Q: The target is bacteriophage lambda head decoration protein D, from unclassified Fibrobacter.

Target sequence: MSTKINFDNDIAGDFPIHSEVVKIGANQNLKRGAILAVNSAGADKGLVLVAGDAKPVARLMADVNTGADGGYALVARTGCFADGSIVIGEGANVQTVKDELAARCLFFKAVDGVKD

Starting binder: SKKRPIIIALDTADQQALLKYLMEIAEDAEEDEEVEISLAELRENFSSLTLEPDLDFDSVKLVVKKNADGNNIQVYIRYEGEDYPLILSAATPQ

Co-folded model of the target and the binder:
Amino acid sequence: MSTKINFDNDIAGDFPIHSEVVKIGANQNLKRGAILAVNSAGADKGLVLVAGDAKPVARLMADVNTGADGGYALVARTGCFADGSIVIGEGANVQTVKDELAARCLFFKAVDGVKD
Amino acid sequence: SKKRPIIIALDTADQQALLKYLMEIAEDAEEDEEVEISLAELRENFSSLTLEPDLDFDSVKLVVKKNADGNNIQVYIRYEGEDYPLILSAATPQ
Repeated sequence: MSTKINFDNDIAGDFPIHSEVVKIGANQNLKRGAILAVNSAGADKGLVLVAGDAKPVARLMADVNTGADGGYALVARTGCFADGSIVIGEGANVQTVKDELAARCLFFKAVDGVKD
Repeated sequence: SKKRPIIIALDTADQQALLKYLMEIAEDAEEDEEVEISLAELRENFSSLTLEPDLDFDSVKLVVKKNADGNNIQVYIRYEGEDYPLILSAATPQ
């Protein structure tokens, strides 16, 4: 097989992925798999990395870095992904975030042979 | 063995430019209108755009649909009459 780009180790099931382009807040430096929450400064300020007890709403589908004006990113609103890909901010709890996202049909499960 | 994901790779700068472009297209679209854009067309302006070797740029389209609330847009891939989620990766040339 010739060389190919392969990132399907993040997708862990058949649940349909609903993809959206969303605004991302200022000064975010995020990796694919980051869990995003509504900005406490206002919904029009774009999503930010989930931290503390903020409510998670989306999973980042590719790396994004933003400056003072923010930017745009592709997110999943639904789907099933490997839980080893989850990235959360300070003060957030990974199990709490997973439980809250499950109510939105965004699921995370362990994949055999996948660690951290 | 139904749908496998179709992955599009671009470097970070091209991803930002692409997503801004998709937002601009949606801004001009009617509610519920689907706007199709071939990857061959996008390739002219996004030089880091790469696709799996067995897929032809002329046969893969991005579809953009304005969200009813106007703040976000739905995007997906259309290929051979089927719709797939859009999955972007940071390009590492292979």

A: All structures and outcomes here are computed predictions for the binding interface, not measurements.

Q: The first trial puts I7V and V75K into the binder. Is this variant predicted to bind worse than the start?

A: Yes, far worse. Binder I7, in a loop, rests against target F7, while V75, in the fourth strand, pairs its backbone with target S19 and packs against target V21. The variant cannot be placed reliably, so its contacts are unknown. Burying lysine's charge beside a valine is a plausible cause, though the shorter side chain at 7 may contribute.

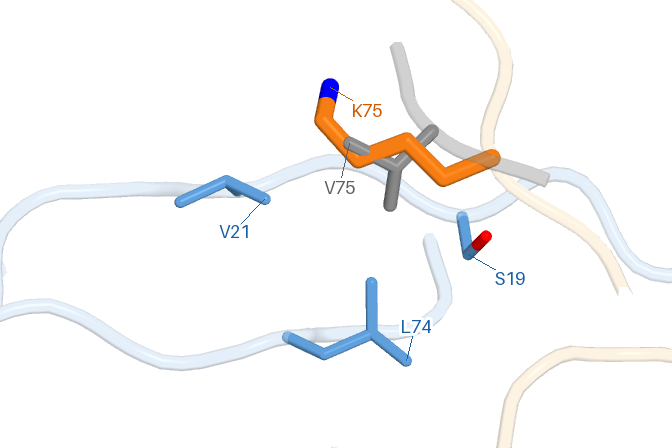
V75K beside target S19, V21 and L74, with the old side chain gray, the new one orange and target residues blue. Dashes in these pictures mark polar contacts in a single prediction; the text goes by what most predictions agree on, which may be fewer bonds.

Q: Do I73M and L88F make the modelled association less stable?

A: Yes, it becomes less stable. In the fourth strand, M73 keeps isoleucine's backbone bond and packing with target V21. In the sixth, F88 still meets target L74. Binder Q94 loses target T3, but the contacts explain little; the larger side chains may fit less well.

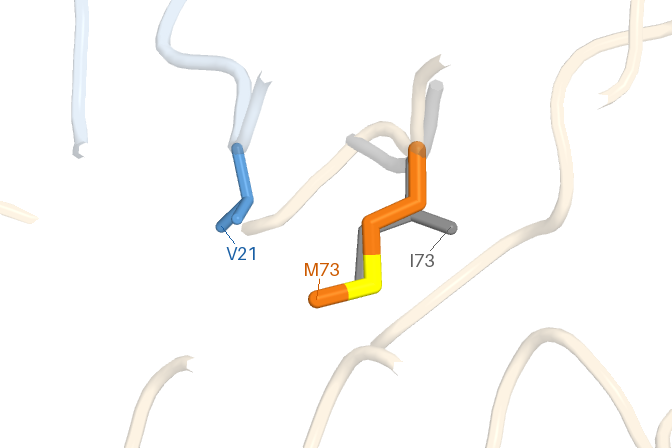
I73M beside target V21.

Q: Say whether L19G with S89L raises predicted binding.

A: It doesn't; it lowers it sharply. Binder L19, in the first helix, lies against target V21, Y72 and A73, and glycine hardly reaches that patch. The pose shifts, and binder Q16 and K20 lose target Y72. In the sixth strand, L89 gains target F7, but that probably cannot replace the missing hydrophobic anchor.

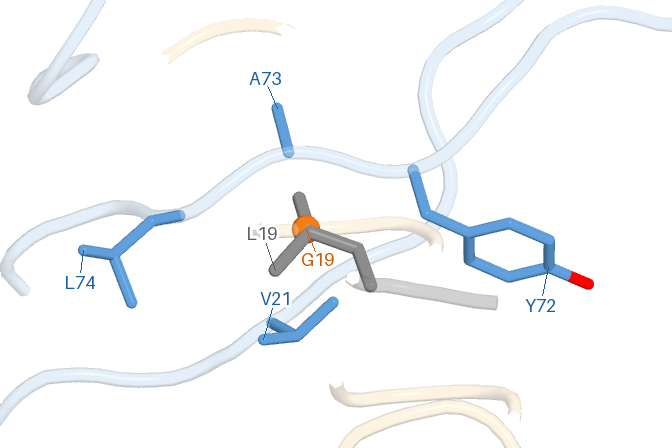
L19G with target V21, Y72, A73 and L74.

Q: Is the V75H, S89I variant expected to bind worse than the current lead, still the starting design?

A: Yes, much worse. Binder I89 reaches target F7, and H75 still touches target V21. However, the backbone bonds from binder 75 to target S19 and from binder I73 to target V21 disappear. A bulky, polar ring at 75 may pry the paired strands apart.

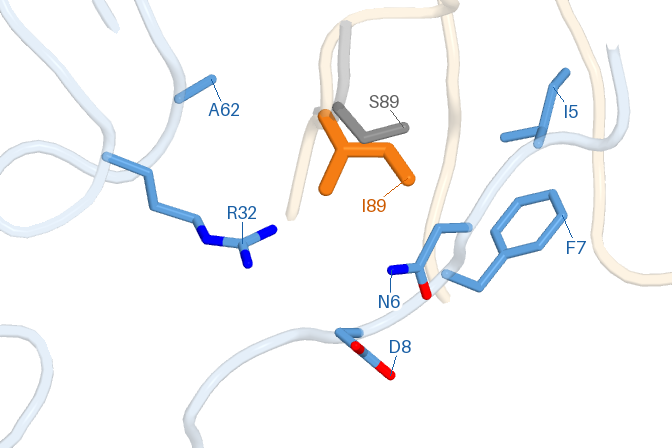
S89I among target I5, N6, F7, D8, R32 and A62.

Q: Do P85Y and Q94D destabilize the predicted complex?

A: No, stability is about the same. In its loop, binder Y85 keeps proline's contact with target I17 and adds target P16. At the binder's tail, D94 lets go of target T3. These changes either matter little or cancel, and neither mutation is kept.

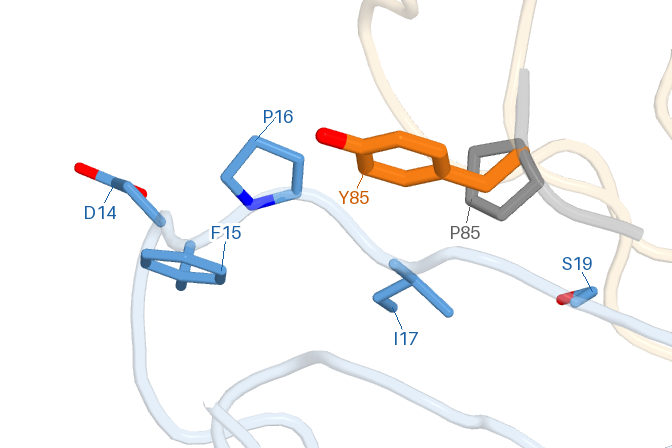
P85Y near target D14, F15, P16, I17 and S19.

Q: Say whether N72S with S89E raises computed binding.

A: It does, by a wide margin. Binder S89 only grazes target I5, whereas E89 lies against target I5 and N6 and forms a salt bridge with target R32. In the fourth strand, the smaller S72 settles against target V22, which asparagine only brushes. Binder V75 also gains a backbone hydrogen bond to target S19, and binder M23 reaches target K23. Charge pairing and closer strand packing could both help. This becomes the current lead.

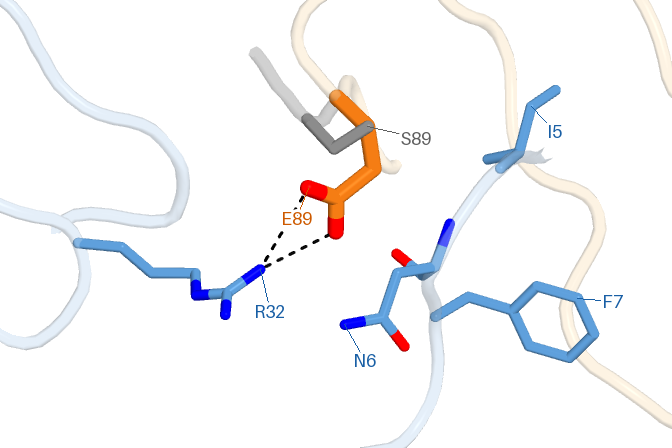
S89E with target I5, N6, F7 and R32.

Q: Are L19V and P85D predicted to bind worse than the current lead?

A: Yes, far worse. Binder V19 still touches target V21, Y72 and A73, and D85 adds a hydrogen bond to the backbone of target I17. Yet binder K20 loses target Y72, M23 loses target K23, and V75 loses its added bond to target S19. Valine, shorter and less suited to helices, may seat the helix poorly, though aspartate could share the blame.

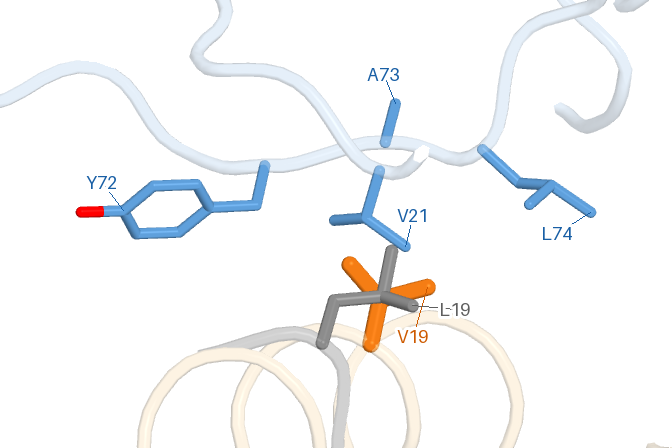
L19V with target V21, Y72, A73 and L74.

Q: Do M23Q and Q74M make the modelled association less stable?

A: Yes, much less stable. Binder M23, in the first helix, spans target V21, K23 and Y72, while glutamine keeps only the tyrosine. In the fourth strand, M74 meets target H18 just as Q74 does. The likelier cause is therefore a polar amide replacing methionine over a greasy patch.

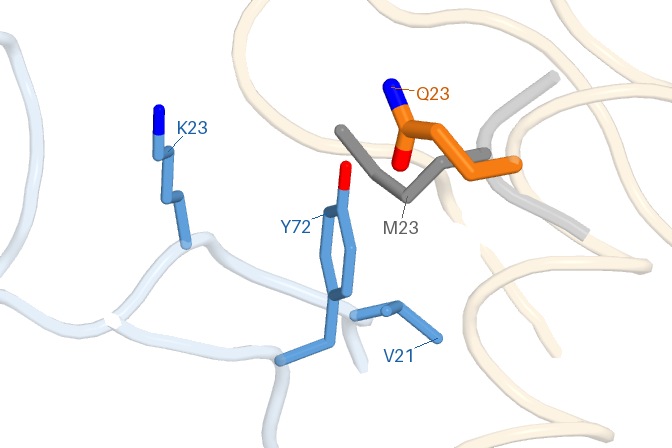
M23Q with target V21, K23 and Y72.

Q: Say whether L19M with I87Q improves predicted binding.

A: It doesn't; it lowers it. Binder M19 keeps leucine's partners and adds target L74. In the sixth strand, Q87 hydrogen-bonds to the backbone of target D8, where isoleucine has only glancing contacts. But binder Q16 loses its bond to target Y72, and M23 and V75 again give up contacts. The new interactions seem to come at the expense of the existing fit.

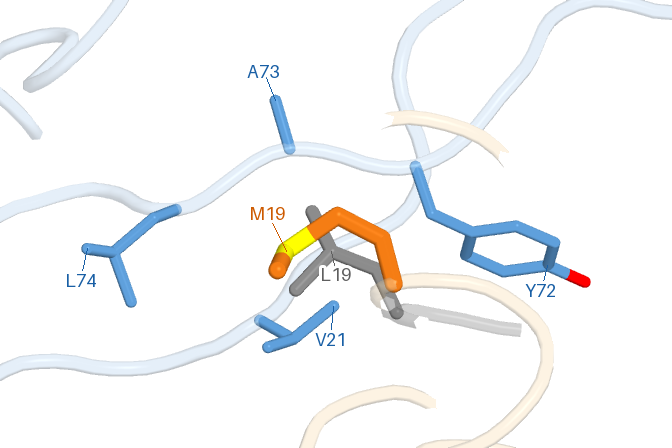
L19M with target V21, Y72, A73 and L74.

Q: Is the I7E, M23N variant expected to bind worse than the current lead?

A: Yes, far worse. Binder I7 sits against target I5 and F7, while glutamate only skims I5. Binder N23, like glutamine before it, retains only target Y72. Both mutations put polar groups where hydrophobic packing is needed, so either could be costly.

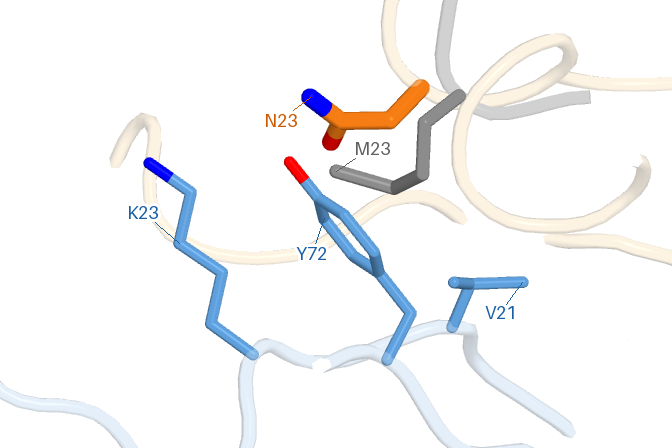
M23N with target V21, K23 and Y72.

Q: Do K20F and S72E destabilize the computed complex?

A: Yes, greatly. In the first helix, F20 rests on target Y72 as lysine does. Binder E72 trades serine's packing against target V22 for a salt bridge with target R77, but it also approaches the negative target E20, which binder V75 stops touching. Repulsion and crowding may outweigh the salt bridge.

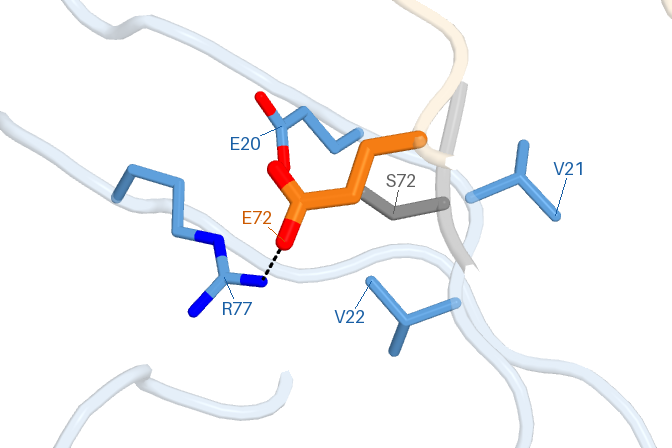
S72E among target E20, V21, V22 and R77.

Q: Say whether I73V with P85L raises predicted binding.

A: It doesn't; binding is flat. Binder V73 keeps its backbone bond to target V21 but loses the side-chain packing, and L85 takes over proline's contact with target I17. Binder S72 moves from target V22 to E20. At 73, the backbone pairing may matter more than the packing. Neither mutation is kept.

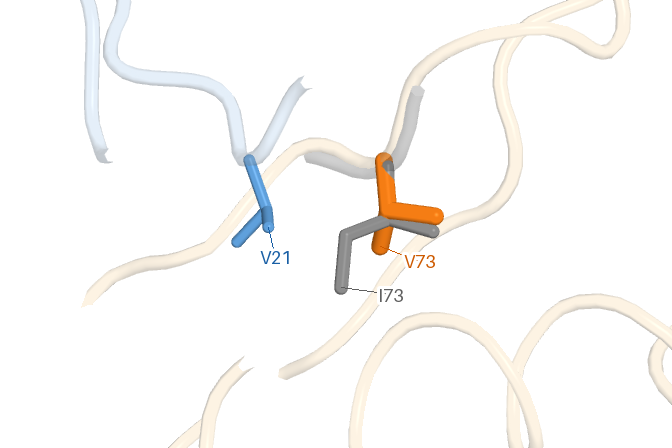
I73V beside target V21.

Q: Are I7E and I73M together predicted to bind worse than the current lead?

A: Yes, worse. Binder E7 has no lasting target contact, giving up target I5 and F7, while M73 keeps its hold on target V21. The drop is smaller than when I7E accompanies M23N, which suggests that losing M23 adds a cost of its own.

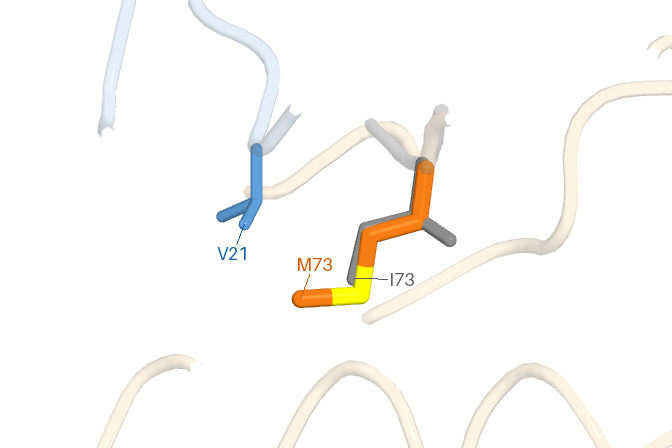
I73M next to target V21.

Q: Do G70S and Y76R make the modelled association less stable?

A: No, it becomes more stable. In its loop, binder S70 only brushes target K23, as glycine does. In the fourth strand, R76 has no steady partner, where tyrosine grazes target S19. Elsewhere, binder P5 gains target F7, Q16 packs against target Y72, and M23 shifts from target K23 to V22. The mutated residues' own contacts don't explain the gain, so it may be indirect. Both carry forward in the current lead.

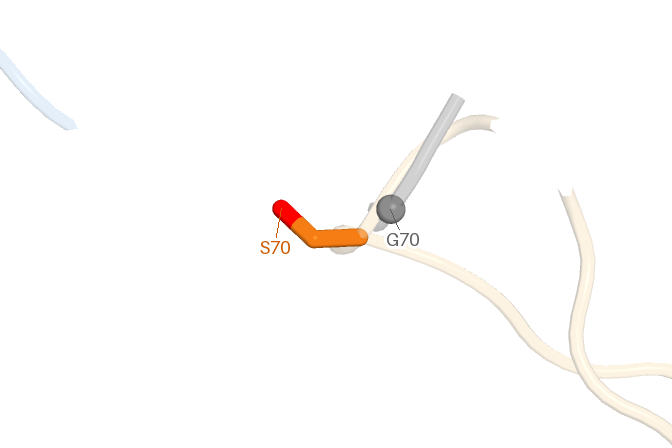
G70S, with no target residue close enough to be drawn.

Q: Say whether T12K with L86F raises computed binding.

A: It doesn't; binding holds level. In the first helix, K12 hydrogen-bonds to target N65, where threonine has no regular contact. Loop residue F86 keeps leucine's backbone bond to target S19 and its packing with target L74. Binder L88 loses L74, perhaps displaced by the ring. The current lead stays.

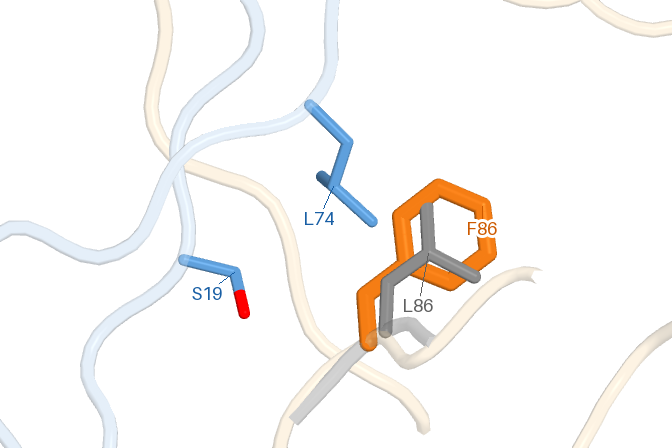
L86F with target S19 and L74.

Q: Is the N71V, A91R variant expected to bind worse than the current lead?

A: No, it is equivalent. Binder V71 keeps this loop's backbone bond and packing with target K23, so the asparagine side chain seems dispensable. Loop position 91 stays clear of the target either way. Binder K2 gains a salt bridge with target D14 while S72 loses target V22, and the current lead is unchanged.

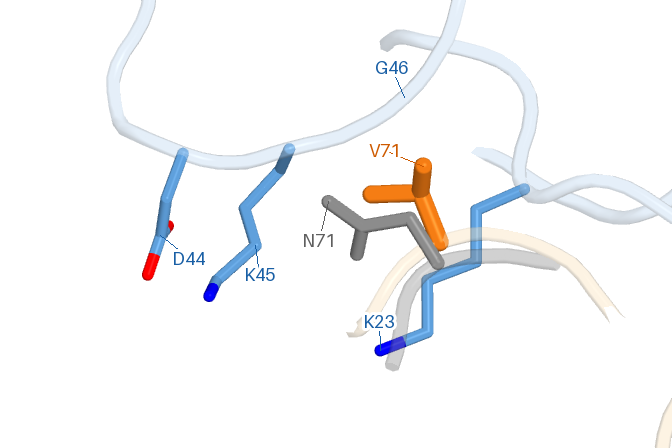
N71V near target K23, D44, K45 and G46.

Q: Do Q16H and S70T destabilize the predicted complex?

A: Yes, severely. Binder Q16, in the first helix, lies against target Y72 and hydrogen-bonds to its backbone; histidine does neither and just grazes target D63. Binder T70 drifts toward target E20 and R77, and neighbouring N71 loses its backbone bond and packing with target K23. Both the helix and the loop lose a fastening, so either mutation could be responsible.

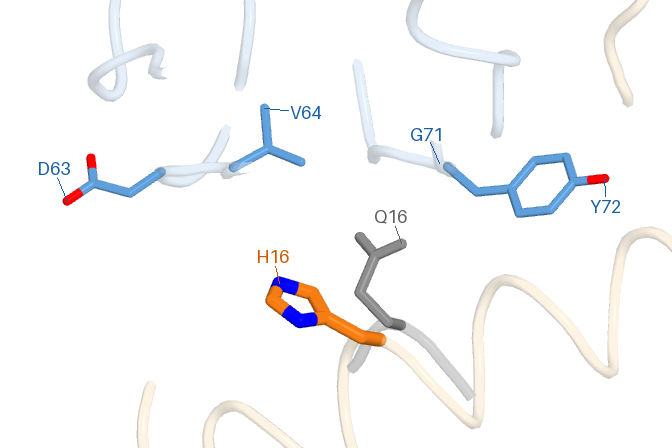
Q16H with target D63, V64, G71 and Y72.

Q: Say whether I73F with Q94E raises modelled binding.

A: It doesn't; it lowers it. Binder F73 keeps both interactions with target V21, and E94 moves from skimming target M1 and S2 to resting on target K4. However, binder Q16 stops packing against target Y72 and M23 loses target V22. The large ring may nudge the helix out of place.

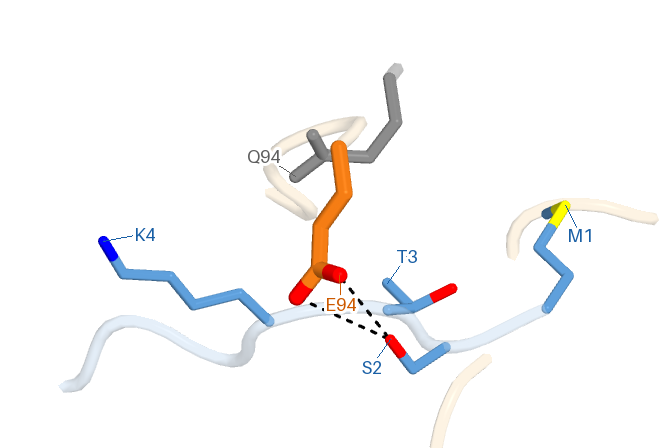
Q94E near target M1, S2, T3 and K4.

Q: Are L19R and S72Y predicted to bind worse than the current lead?

A: Yes, far worse. No reliable pose emerges, so the new contacts are unknown. Arginine would bring a charge to binder L19's hydrophobic seat on target V21, Y72 and A73, and tyrosine would need far more room than binder S72 takes beside target V22. Either could disrupt the fit.

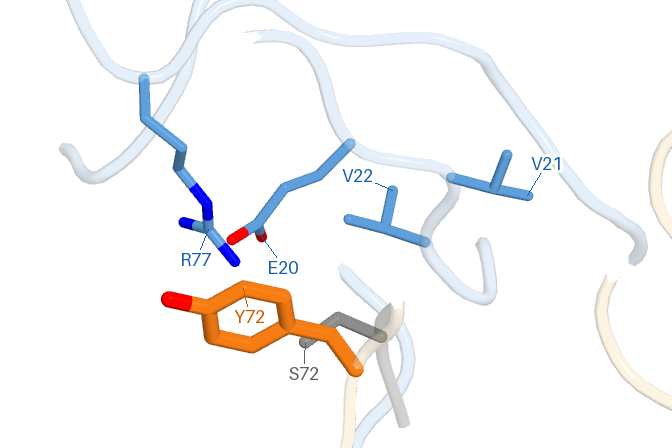
S72Y with target E20, V21, V22 and R77, the variant laid onto the earlier design's pose.

Q: Which design comes out best overall?

A: The one carrying G70S, N72S, Y76R and S89E. It is predicted to bind far better than the start, with a confidently modelled interface.

Final binder: SKKRPIIIALDTADQQALLKYLMEIAEDAEEDEEVEISLAELRENFSSLTLEPDLDFDSVKLVVKKNADSNSIQVRIRYEGEDYPLILEAATPQ

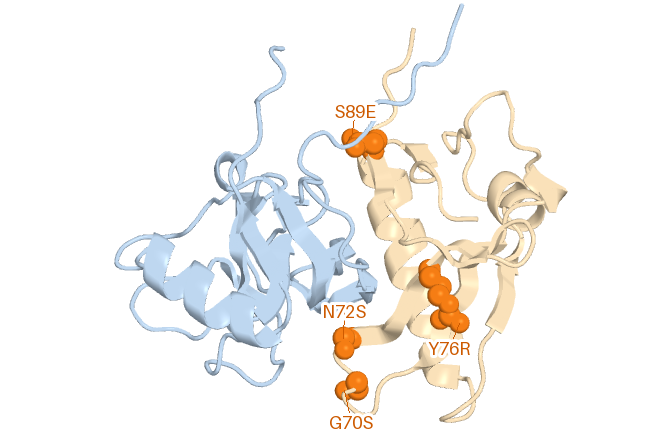
The whole final complex, with the target pale blue, the binder pale orange and side chains that differ from the start as orange spheres.

Q: What does this target want from a binder?

A: The predictions favor backbone pairing along a target strand, with binder N71, I73 and V75 bonded to target K23, V21 and S19. Small or moderate side chains suit this stretch: serine at 72, isoleucine or valine at 73, and valine at 75. They also favor a helix covering target V21 and Y72, with leucine at 19, methionine at 23 and glutamine at 16 reaching the tyrosine's backbone.

Further out, the favored residues are isoleucine at binder 7 against target I5 and F7, hydrophobic side chains at 86 and 88 near target L74, and glutamate at 89 facing target R32. Serine at 70 and arginine at 76 help as a pair, for unclear reasons.

Because the mutations come in pairs, the individual preferences are inferences. Still, the predictions argue against shrinking binder L19, putting polar or charged groups at 7, 19, 23 or 75, adding bulk at 72 or 73, and placing a negative charge beside target E20.